Designing a minibinder against terminase small subunit

Target, terminase small subunit: MPVSSKPRKKSVGNPKAQETTAIRWDELREPIENCELLLGTLGAAIYQATQPCRLRLTQNKRDEFVALSTSTNKDLTELQTELTTIKNSITPMYGKEVDEQSILLQYNYGMSLMNILERASDILRPDVARLSQLRVEGMENQIRFANSVKSQGATEA

Starting binder: MSLKELKKKLKKQFVKIVKMFKKNPGKFTKEEKEQLEEIIKYYEKDNPEFVKKVLNGDYKEEE

In silico complex, binder last:
């Protein structure tokens, strides 16, 4: 059989392959890309929130900031590692139909991606938002403190 | 694909897998049957009536 008879082109536009019963590995591409986008966005936010800076916070809020810095980095790394493992397993399968023996395997990959999305959106994202809030508060407090010192030094000689 | 859309797609696939199992249980290995049992437990946690209908063959996924 000639390479030109390979069903790659036919399975893309193949009327039989487009029947509602055919499942393709490519169906997991969009979930993977959504995970990548969300984790990338959260990673950028964590990076910005944790850059070196003078922050003026109460002790309790400083403790919270440090704890969130640690936990969000740890959680992000775990989710990115899980996603990379799944992506590396699935990417070679793009362009292929899922045979009957692999339907549960494909389903379980989908469930794993769902779990990653849930943990990212329901757990990590709120924690990153709080981390960012604490950074902004600490920076604003530091600016107010610095301005107060200047006003004291400039007021009434 | 939103998380909501992915969840909906996975629920439809679950229904399809259960139908395949009921039609021909012999095609499923021991490990696959155990995996399916874990998936059933996952859905039973929050959606026991959904699982009951799917297992009984009474579930009708939209028209």
């Amino acid at each position: 059989m000639p390479v030109s008879s390979k069903p790659r082109k036919k399975s893309v536009g193949n009327p039989k392959a487009q029947e509602t019963t055919a499942i393709r590995w490519d169906e997991l591409r969009e979930p993977i890309e959504n995970c990548e986008l969300l984790l990338g966005t959260l990673g950028a936010a964590i990076y910005q929130a944790t850059q070196p800076c003078r922050l003026r916070l109460t002790q309790n809020k400083r403790d919270e900031f440090v704890a969130l810095s640690t936990s969000t980095n740890k959680d992000l790394t775990e989710l990115q590692t899980e996603l990379t493992t799944i992506k590396n397993s699935i990417t070679p399968m793009y362009g292929k139909e899922v045979d009957e023996q692999s339907i549960l395997l494909q389903y379980n990959y989908g469930m794993s991606l769902m779990n990653i999305l849930e943990r990212a959106s329901d757990i990590l994202r709120p924690d990153v938002a709080r981390l960012s809030q604490l950074r902004v508060e600490g920076m604003e407090n530091q600016i107010r403190f610095a301005n107060s010192v200047k006003s004291q030094g400039a007021t009434e000689a | 694909m939103s998380l909501k859309e992915l969840k909906k797609k996975l629920k439809k696939q679950f229904v399809k897998i259960v139908k395949m199992f009921k039609k021909n249980p012999g095609k499923f290995t021991k490990e696959e049957k155990e995996q399916l049992e874990e998936i059933i437990k996952y859905y039973e946690k929050d959606n026991p009536e959904f699982v009951k209908k799917v297992l009984n063959g009474d579930y009708k996924e939209e028209e």

Every structure and every verdict on binding here comes from a computed prediction of the interface, not from measurement.

1. What does M1->T + Y42->F do to the starting binder? The mutant outperforms it in silico and becomes the parent, the design that further mutations build on. T1 gives up M1's backbone hydrogen bonds to target E30 and N34, while binder S2 and L6 gain contact with target N34 and L113, respectively. F42 lies against target M111 and M114 as the tyrosine did. Dropping the hydroxyl may suit those methionines, but the contacts give no clear reason for the gain.

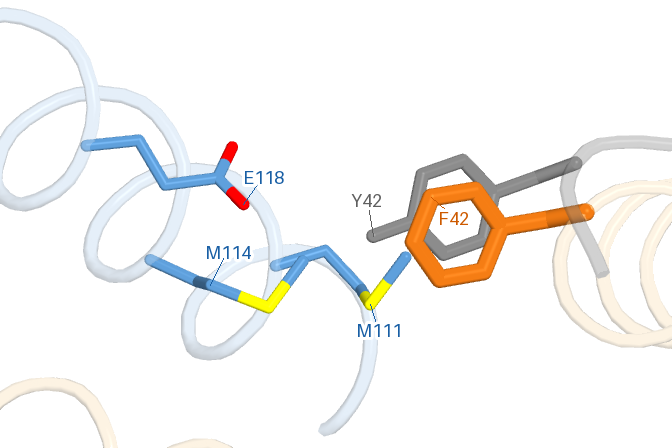
Y42->F beside target M111, M114 and E118, with the old side chain gray, the new one orange and target residues blue. Here and below, any dashes link polar atoms that lie close in one sampled model; the description keeps to bonds found in a majority of the models.

2. How does K7->E + K9->F + K27->L fare? It ranks far worse than the parent. Binder K7 and K27 formed salt bridges with target E118 and E100, and both are gone. F9 finds target E27 and L28, but binder L10, Q13 and F14 each lose an interaction with target Y107. Removing three positive charges and adding a negative one probably suits this acidic surface poorly.

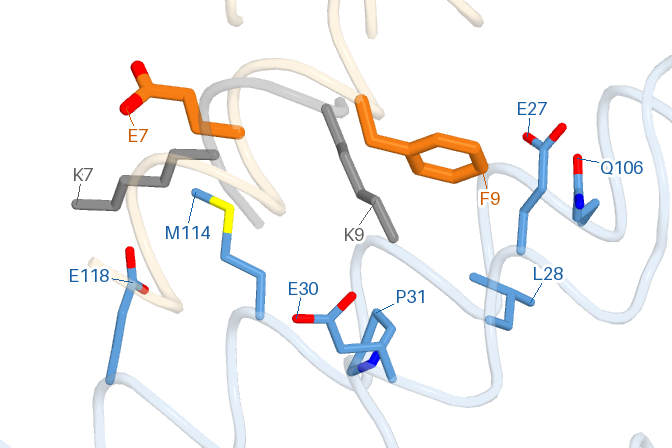
K9->F and K7->E with target E27, L28, M114 and E118.

3. Does K9->Q + F14->I + E32->A make a difference? The ranking is essentially unchanged, so the parent stays. Q9 keeps the lysine's hydrogen bond to the backbone of target E27, and I14 takes over the contact with target Y107. The short A32 only grazes target L104, and binder K27 loses its salt bridge to target E100, which suggests that neither interaction is essential.

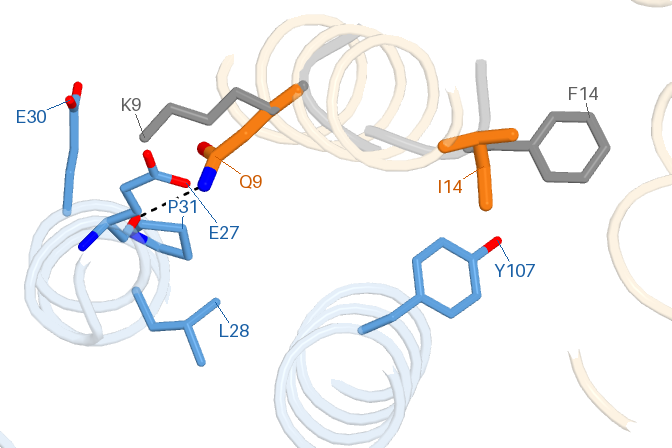
K9->Q and F14->I with target E27, L28 and Y107.

4. What comes of K9->F + Q13->L + K16->R? The predicted effect is positive, and this mutant is the new parent. F9 trades a hydrogen bond for packing against target I23, E27, L28 and Q106. L13 reaches target I23 and Q106 as well as Y107. Where K16 had no lasting partner, R16 hydrogen-bonds to the backbone of target T21 and lies along I23 and I103. All three new side chains meet target I23, so they plausibly work together to cover a nonpolar patch.

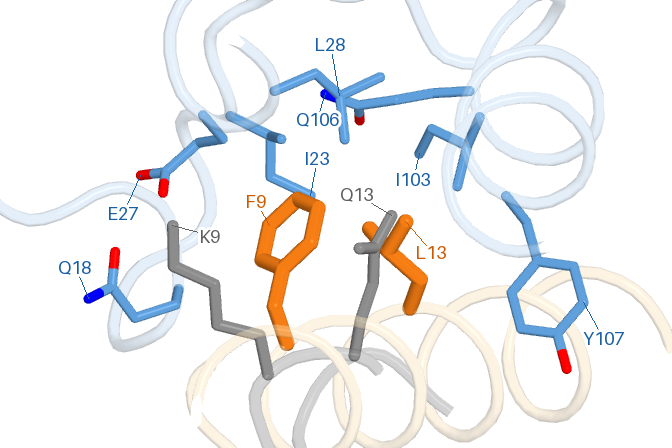
Q13->L and K9->F with target I23, E27, L28, Q106 and Y107.

5. Where does K12->R + M20->I + F42->Y rank? Far worse than the parent, and the binder is modelled in a different pose. Binder position 20 leaves target E100 and I103 for D75, L79 and A120. Y42 sits by target L105, Q106 and Y109 instead of M111, and R12 pairs with target E82. These contacts describe the new placement without revealing which mutation caused it.

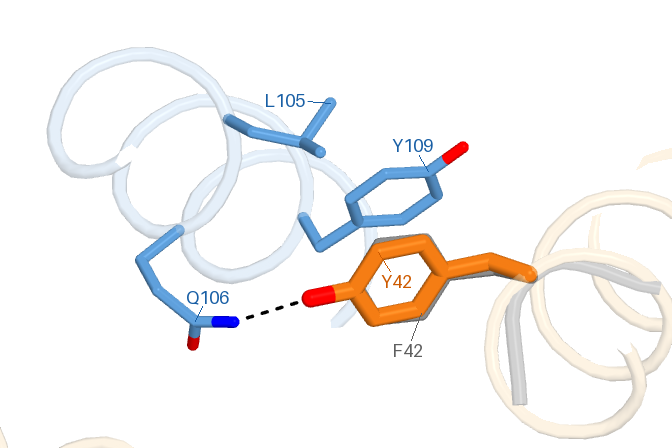
F42->Y with target L105, Q106 and Y109, the parent overlaid on the mutant's pose.

6. What happens with L6->M + F9->T? The mutant underperforms in silico by a wide margin and docks differently. L6 rested on target P31, L113 and M114, whereas M6 lies among target W25, S89, I90 and M93. T9 ends up at target I86 and S89. Losing both the branched leucine and the broad aromatic ring may leave the binder's first helix without the shape that held it in place.

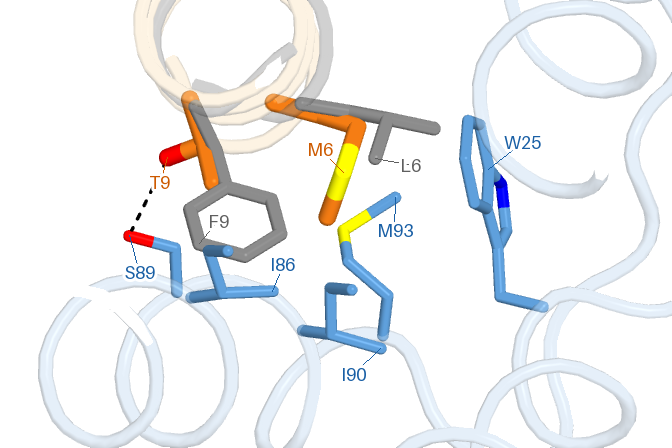
L6->M and F9->T with target W25, I86, S89, I90 and M93, the parent overlaid on the mutant's pose.

7. How does L3->K + Q35->H + F42->Y compare with the parent? It comes out about level and is not kept. K3 gives up the leucine's contact with target L117 and forms a salt bridge with target E118, but binder K7 loses its own bridge to that glutamate. H35 hydrogen-bonds to target N108 instead of touching L104, and Y42 stays on target M111. The exchanges appear to cancel out.

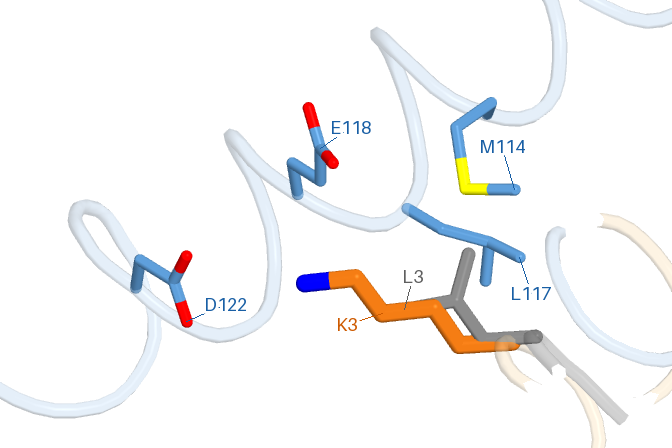
L3->K with target M114, L117, E118 and D122.

8. What is the effect of K7->F + F9->S + I39->E? The predicted effect is negative. The small S9 holds none of the ring's contacts around target I23 and L28. F7 still touches target M114 but cannot form a salt bridge with E118. E39 adds a hydrogen bond to target Y107, though it puts a charge where a nonpolar side chain sat. The lost packing at binder position 9 is a likely contributor.

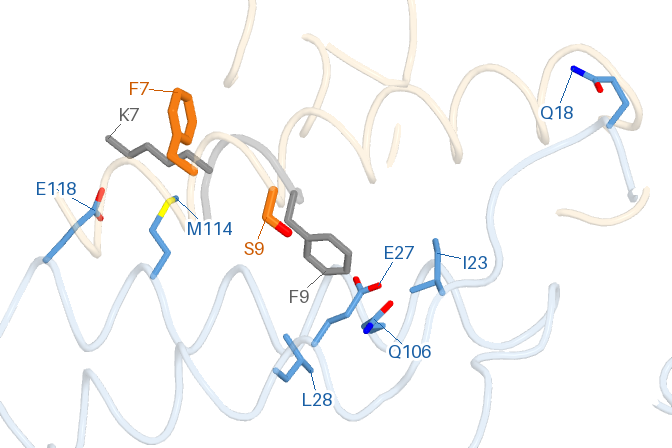
F9->S and K7->F with target I23, L28, Q106, M114 and E118.

9. Does L13->I + I39->F help or hurt? It ranks worse. I13 touches target I103 in place of Q106, and neighbouring binder F9 loses target I23. The larger F39 adds target L104 to its contact with Y107. Isoleucine branches closer to the backbone than leucine, so it may disturb the joint fit of binder positions 9 and 13 despite being similarly nonpolar.

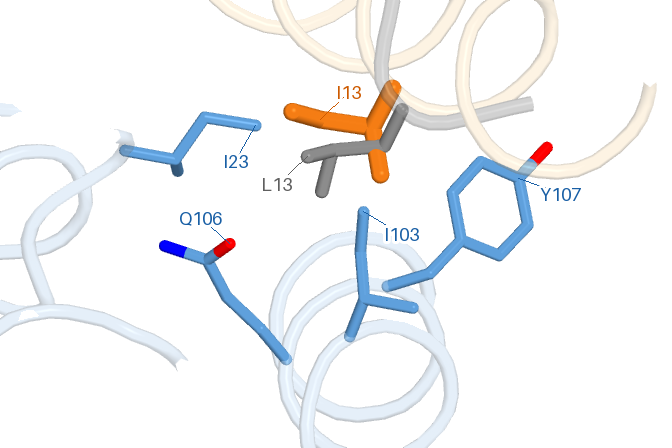
L13->I with target I23, I103, Q106 and Y107.

10. What about K7->R + L13->M + E62->Y? This mutant underperforms in silico. R7 keeps the salt bridge to target E118 but comes off M114. M13 reaches target I103 instead of I23, and binder F9 loses both target I23 and Q106. Binder position 62 has no stable contact before or after, so looser packing along the first helix is the likelier explanation.

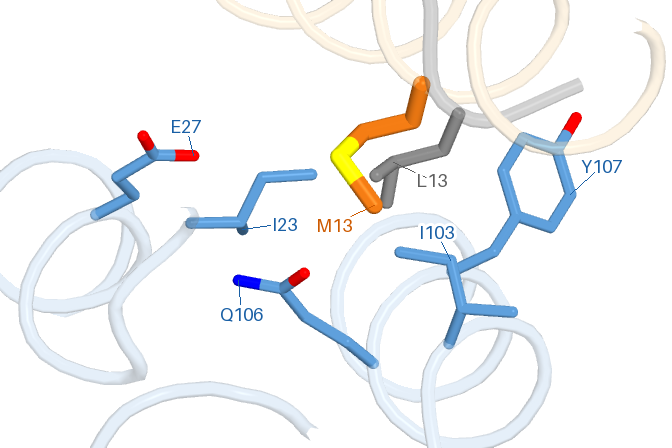
L13->M with target I23, I103, Q106 and Y107.

11. How does L3->K + F42->Y + Y43->H turn out? It ranks better and takes over as the parent. K3 stretches across target M114, L117 and E118, hydrogen-bonds to S121 and forms a salt bridge with D122, using both its carbon chain and its charged tip. H43 keeps a hydrogen bond to target Y107 without the tyrosine's packing, and Y42 remains on target M111. Binder K12 gains a bridge to target E27, while binder K7 loses its bridge to E118. Mutant 7 shared the first two mutations and made no headway, so the gain seems to depend on adding H43, retaining binder Q35, or both.

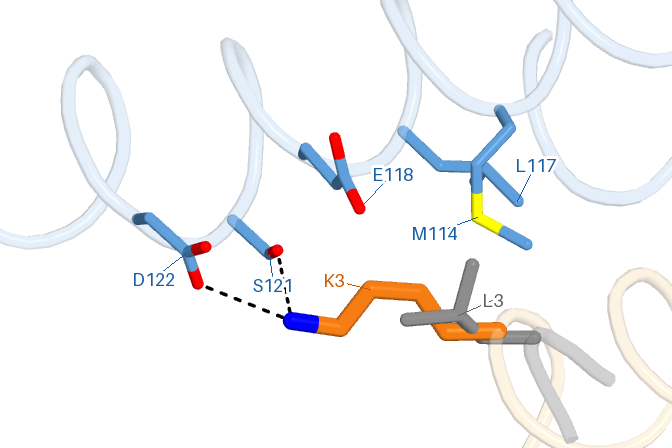
L3->K with target M114, L117, E118, S121 and D122.

12. What follows from K7->R + F9->R + I39->L? The predicted effect is negative. R7 and R9 form salt bridges with target E118 and E27, but R7 leaves target M114, and R9 lets go of target I23, L28 and Q106. Binder K12 loses its own bridge to E27, while L39 stays against target Y107. The new charge pairs appear to be a poor exchange for the packing they replace.

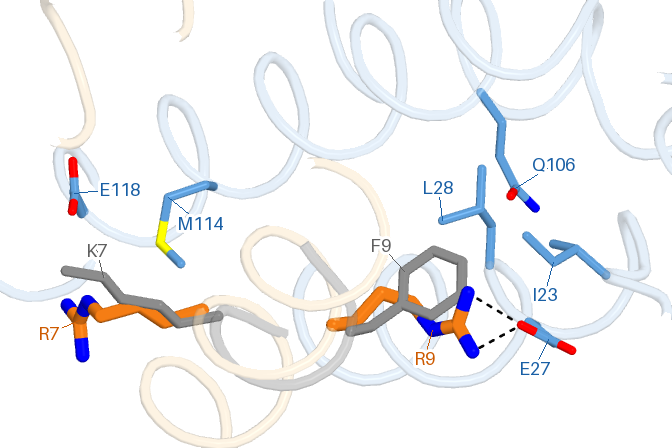
F9->R and K7->R with target I23, E27, L28, M114 and E118.

13. How does the binder respond to L6->G + L10->A + I17->Y? It ranks far worse, and no reliable placement on the target emerges. In the parent, L6, L10 and I17 form a nonpolar stripe along the target helix from I103 to M114. Glycine and alanine strip away much of that stripe, glycine tends to destabilize helices, and tyrosine needs more room than isoleucine. Any of these could contribute, but there are no new contacts to judge by.

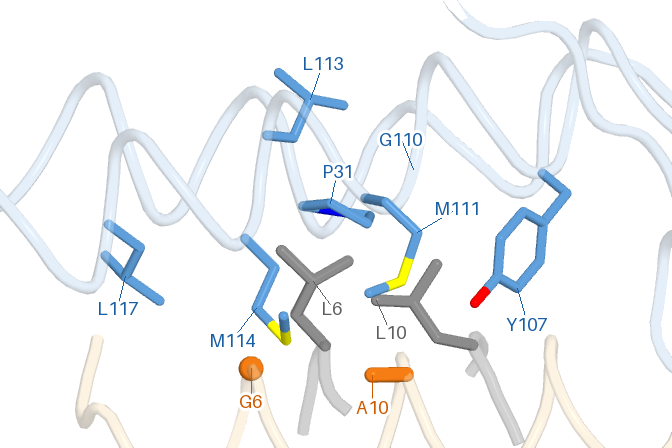
L10->A and L6->G with target P31, Y107, G110, M111, L113 and M114.

14. What does K7->E + E32->Y + I39->W bring? In silico, it underperforms the parent. Y32 stays on target L104, and W39 covers target L104 and Y107, but E7 only brushes target M114. Binder S2 loses a hydrogen bond to target N34, and binder K12 its bridge to target E27. A negative charge near target E118 may be unfavorable, as in mutant 2, and the bulkier second helix may also alter the fit.

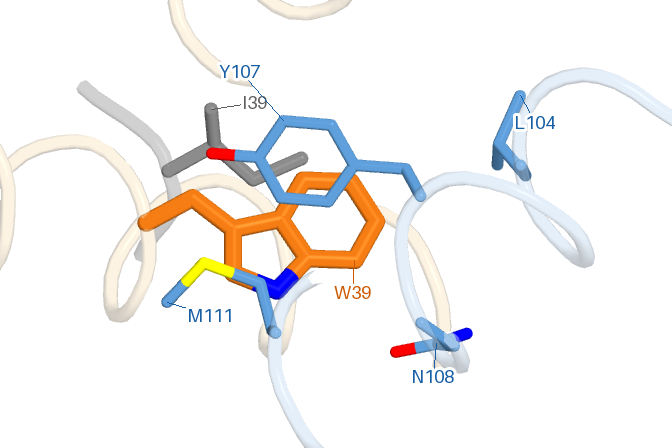
I39->W with target L104, Y107, N108 and M111.

15. Where does L6->F + F9->E + M20->R land? The predicted effect is strongly negative. F6 keeps the leucine's partners and adds target L117, and R20 gains a salt bridge with target E100. However, E9 loses the ring's packing and sits close to the like-charged target E27, while binder L13 slips off target I23 and I103. Repulsion and lost cover at this patch probably outweigh the additions.

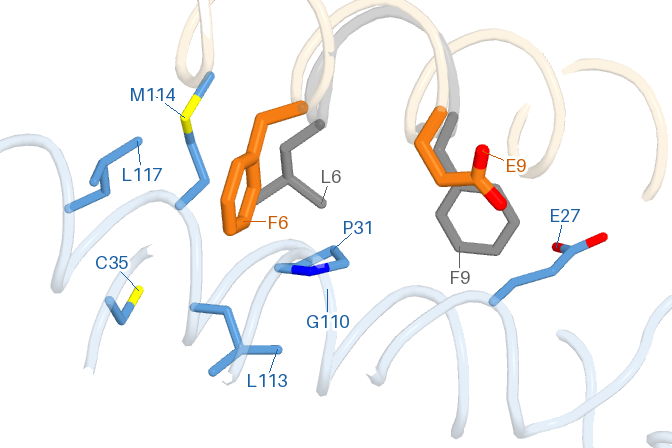
L6->F and F9->E with target E27, P31, L113, M114 and L117.

16. What is predicted for L6->S + L10->V + H43->I? The mutant ranks worse and adopts another pose. S6 and V10 both move to target Q106, with S6 also touching target W25, and leave the surface around target M114 that the leucines covered. I43 cannot make the histidine's hydrogen bond to target Y107 and finds no steady partner. Smaller side chains at binder positions 6 and 10 plausibly fail to anchor the helix.

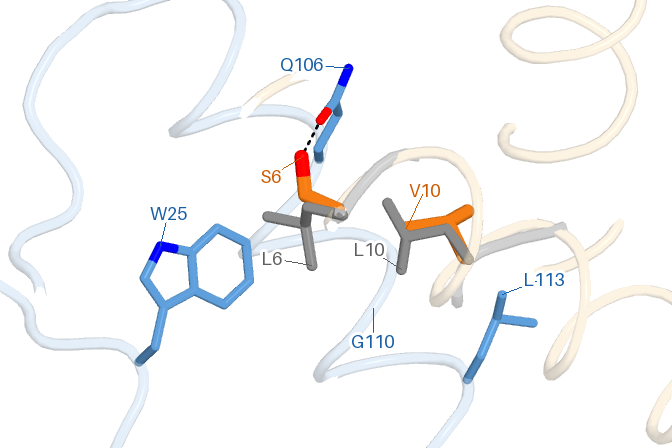
L6->S and L10->V with target W25, Q106, G110 and L113, the parent overlaid on the mutant's pose.

17. How does L6->Y + M20->I + Q35->T perform? It underperforms heavily in silico, and the binder shifts. Y6 merely skims target L28 and G110, I20 loses the methionine's hold on target E100 and I103, and T35 no longer reaches target L104 or N108. Binder F9 also comes off target I23 and Q106. Tyrosine may fit the leucine's site poorly, though M20->I is also suspect, since both mutants carrying it move on the target.

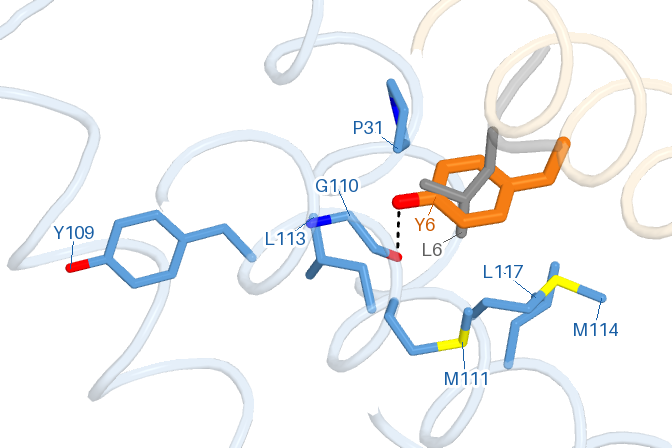
L6->Y with target P31, G110, L113 and M114.

18. What results from F9->K + L13->M + I39->L? The predicted effect is negative. K9 makes a salt bridge with target E27, hydrogen-bonds to its backbone and touches target P31, but neither K9 nor M13 reaches target I23. L39 preserves the contact with target Y107. As in mutant 12, pairing with E27 does not seem to replace the packing of an aromatic ring.

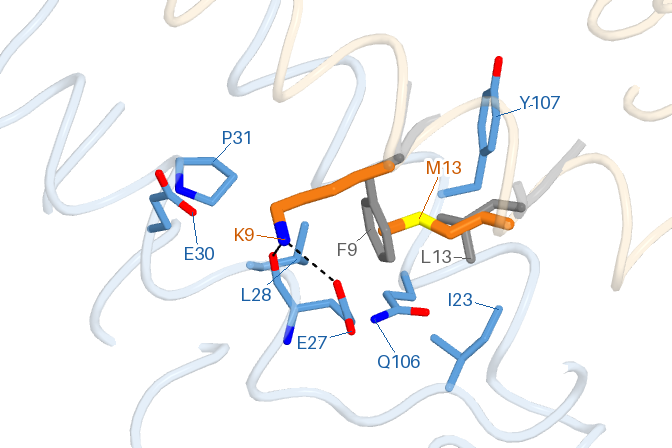
L13->M and F9->K with target I23, E27, L28, P31, Q106 and Y107.

19. How does K3->V + L6->W + K12->E rank? Far worse than the parent. V3 retains only target L117, losing the polar links to S121 and D122, and E12 cannot pair with target E27. W6 touches more of the target, adding N34, C35 and L117, yet binder S2 loses N34 and binder F9 loses target I23. The large ring may prop the helix away, and the charge changes probably add to the cost.

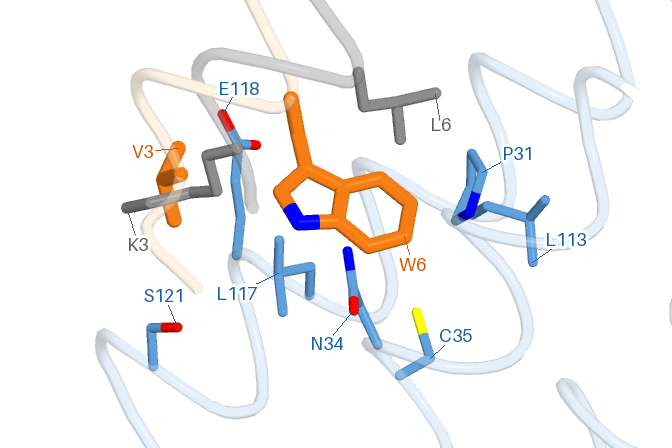
L6->W and K3->V with target P31, N34, C35, L113, L117 and S121.

The best design overall is mutant 11, which ranks far better than the starting binder in silico. It carries M1->T + L3->K + K9->F + Q13->L + K16->R + Y43->H, with position 42 back to its original tyrosine.

Final binder: TSKKELKKFLKKLFVRIVKMFKKNPGKFTKEEKEQLEEIIKYHEKDNPEFVKKVLNGDYKEEE

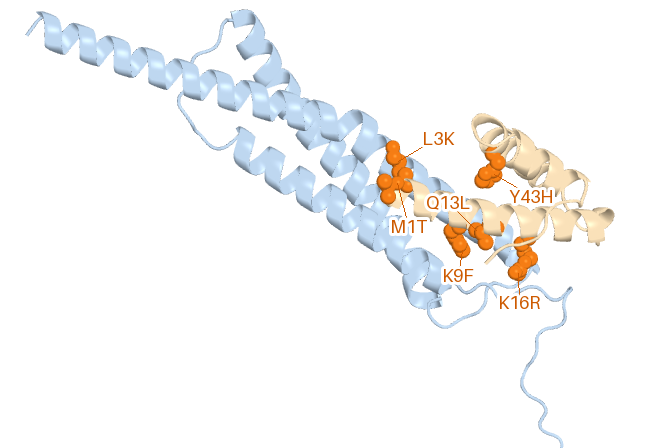
The final complex, with the target pale blue, the binder pale orange and the side chains that differ from the start as orange spheres.

What does this target want from a binder? The predictions favor a nonpolar stripe on the binder's first helix, though every mutation came with others, so single-position preferences are inferences. Leucines at binder positions 6 and 10 cover target P31 and the surface from Y107 to M114. An aromatic ring at 9 and a leucine at 13 share the patch around target I23 and Q106, and binder I17 and M20 extend the stripe over target I103. From the second helix, a modest nonpolar side chain at 39 and a hydrogen-bonding one at 43 meet target Y107.

Around this core, the predictions favor long, positively charged side chains: binder K3 toward target S121 and D122, K7 along target M114, K12 toward target E27, and R16 at the backbone of target T21. They disfavor acidic residues at binder positions 7, 9 and 12, shrinking L10, and the replacements tried for L6, F9, L13, M20 and I39. An extra salt bridge or a larger ring is not expected to improve binding when it comes at the expense of the core packing.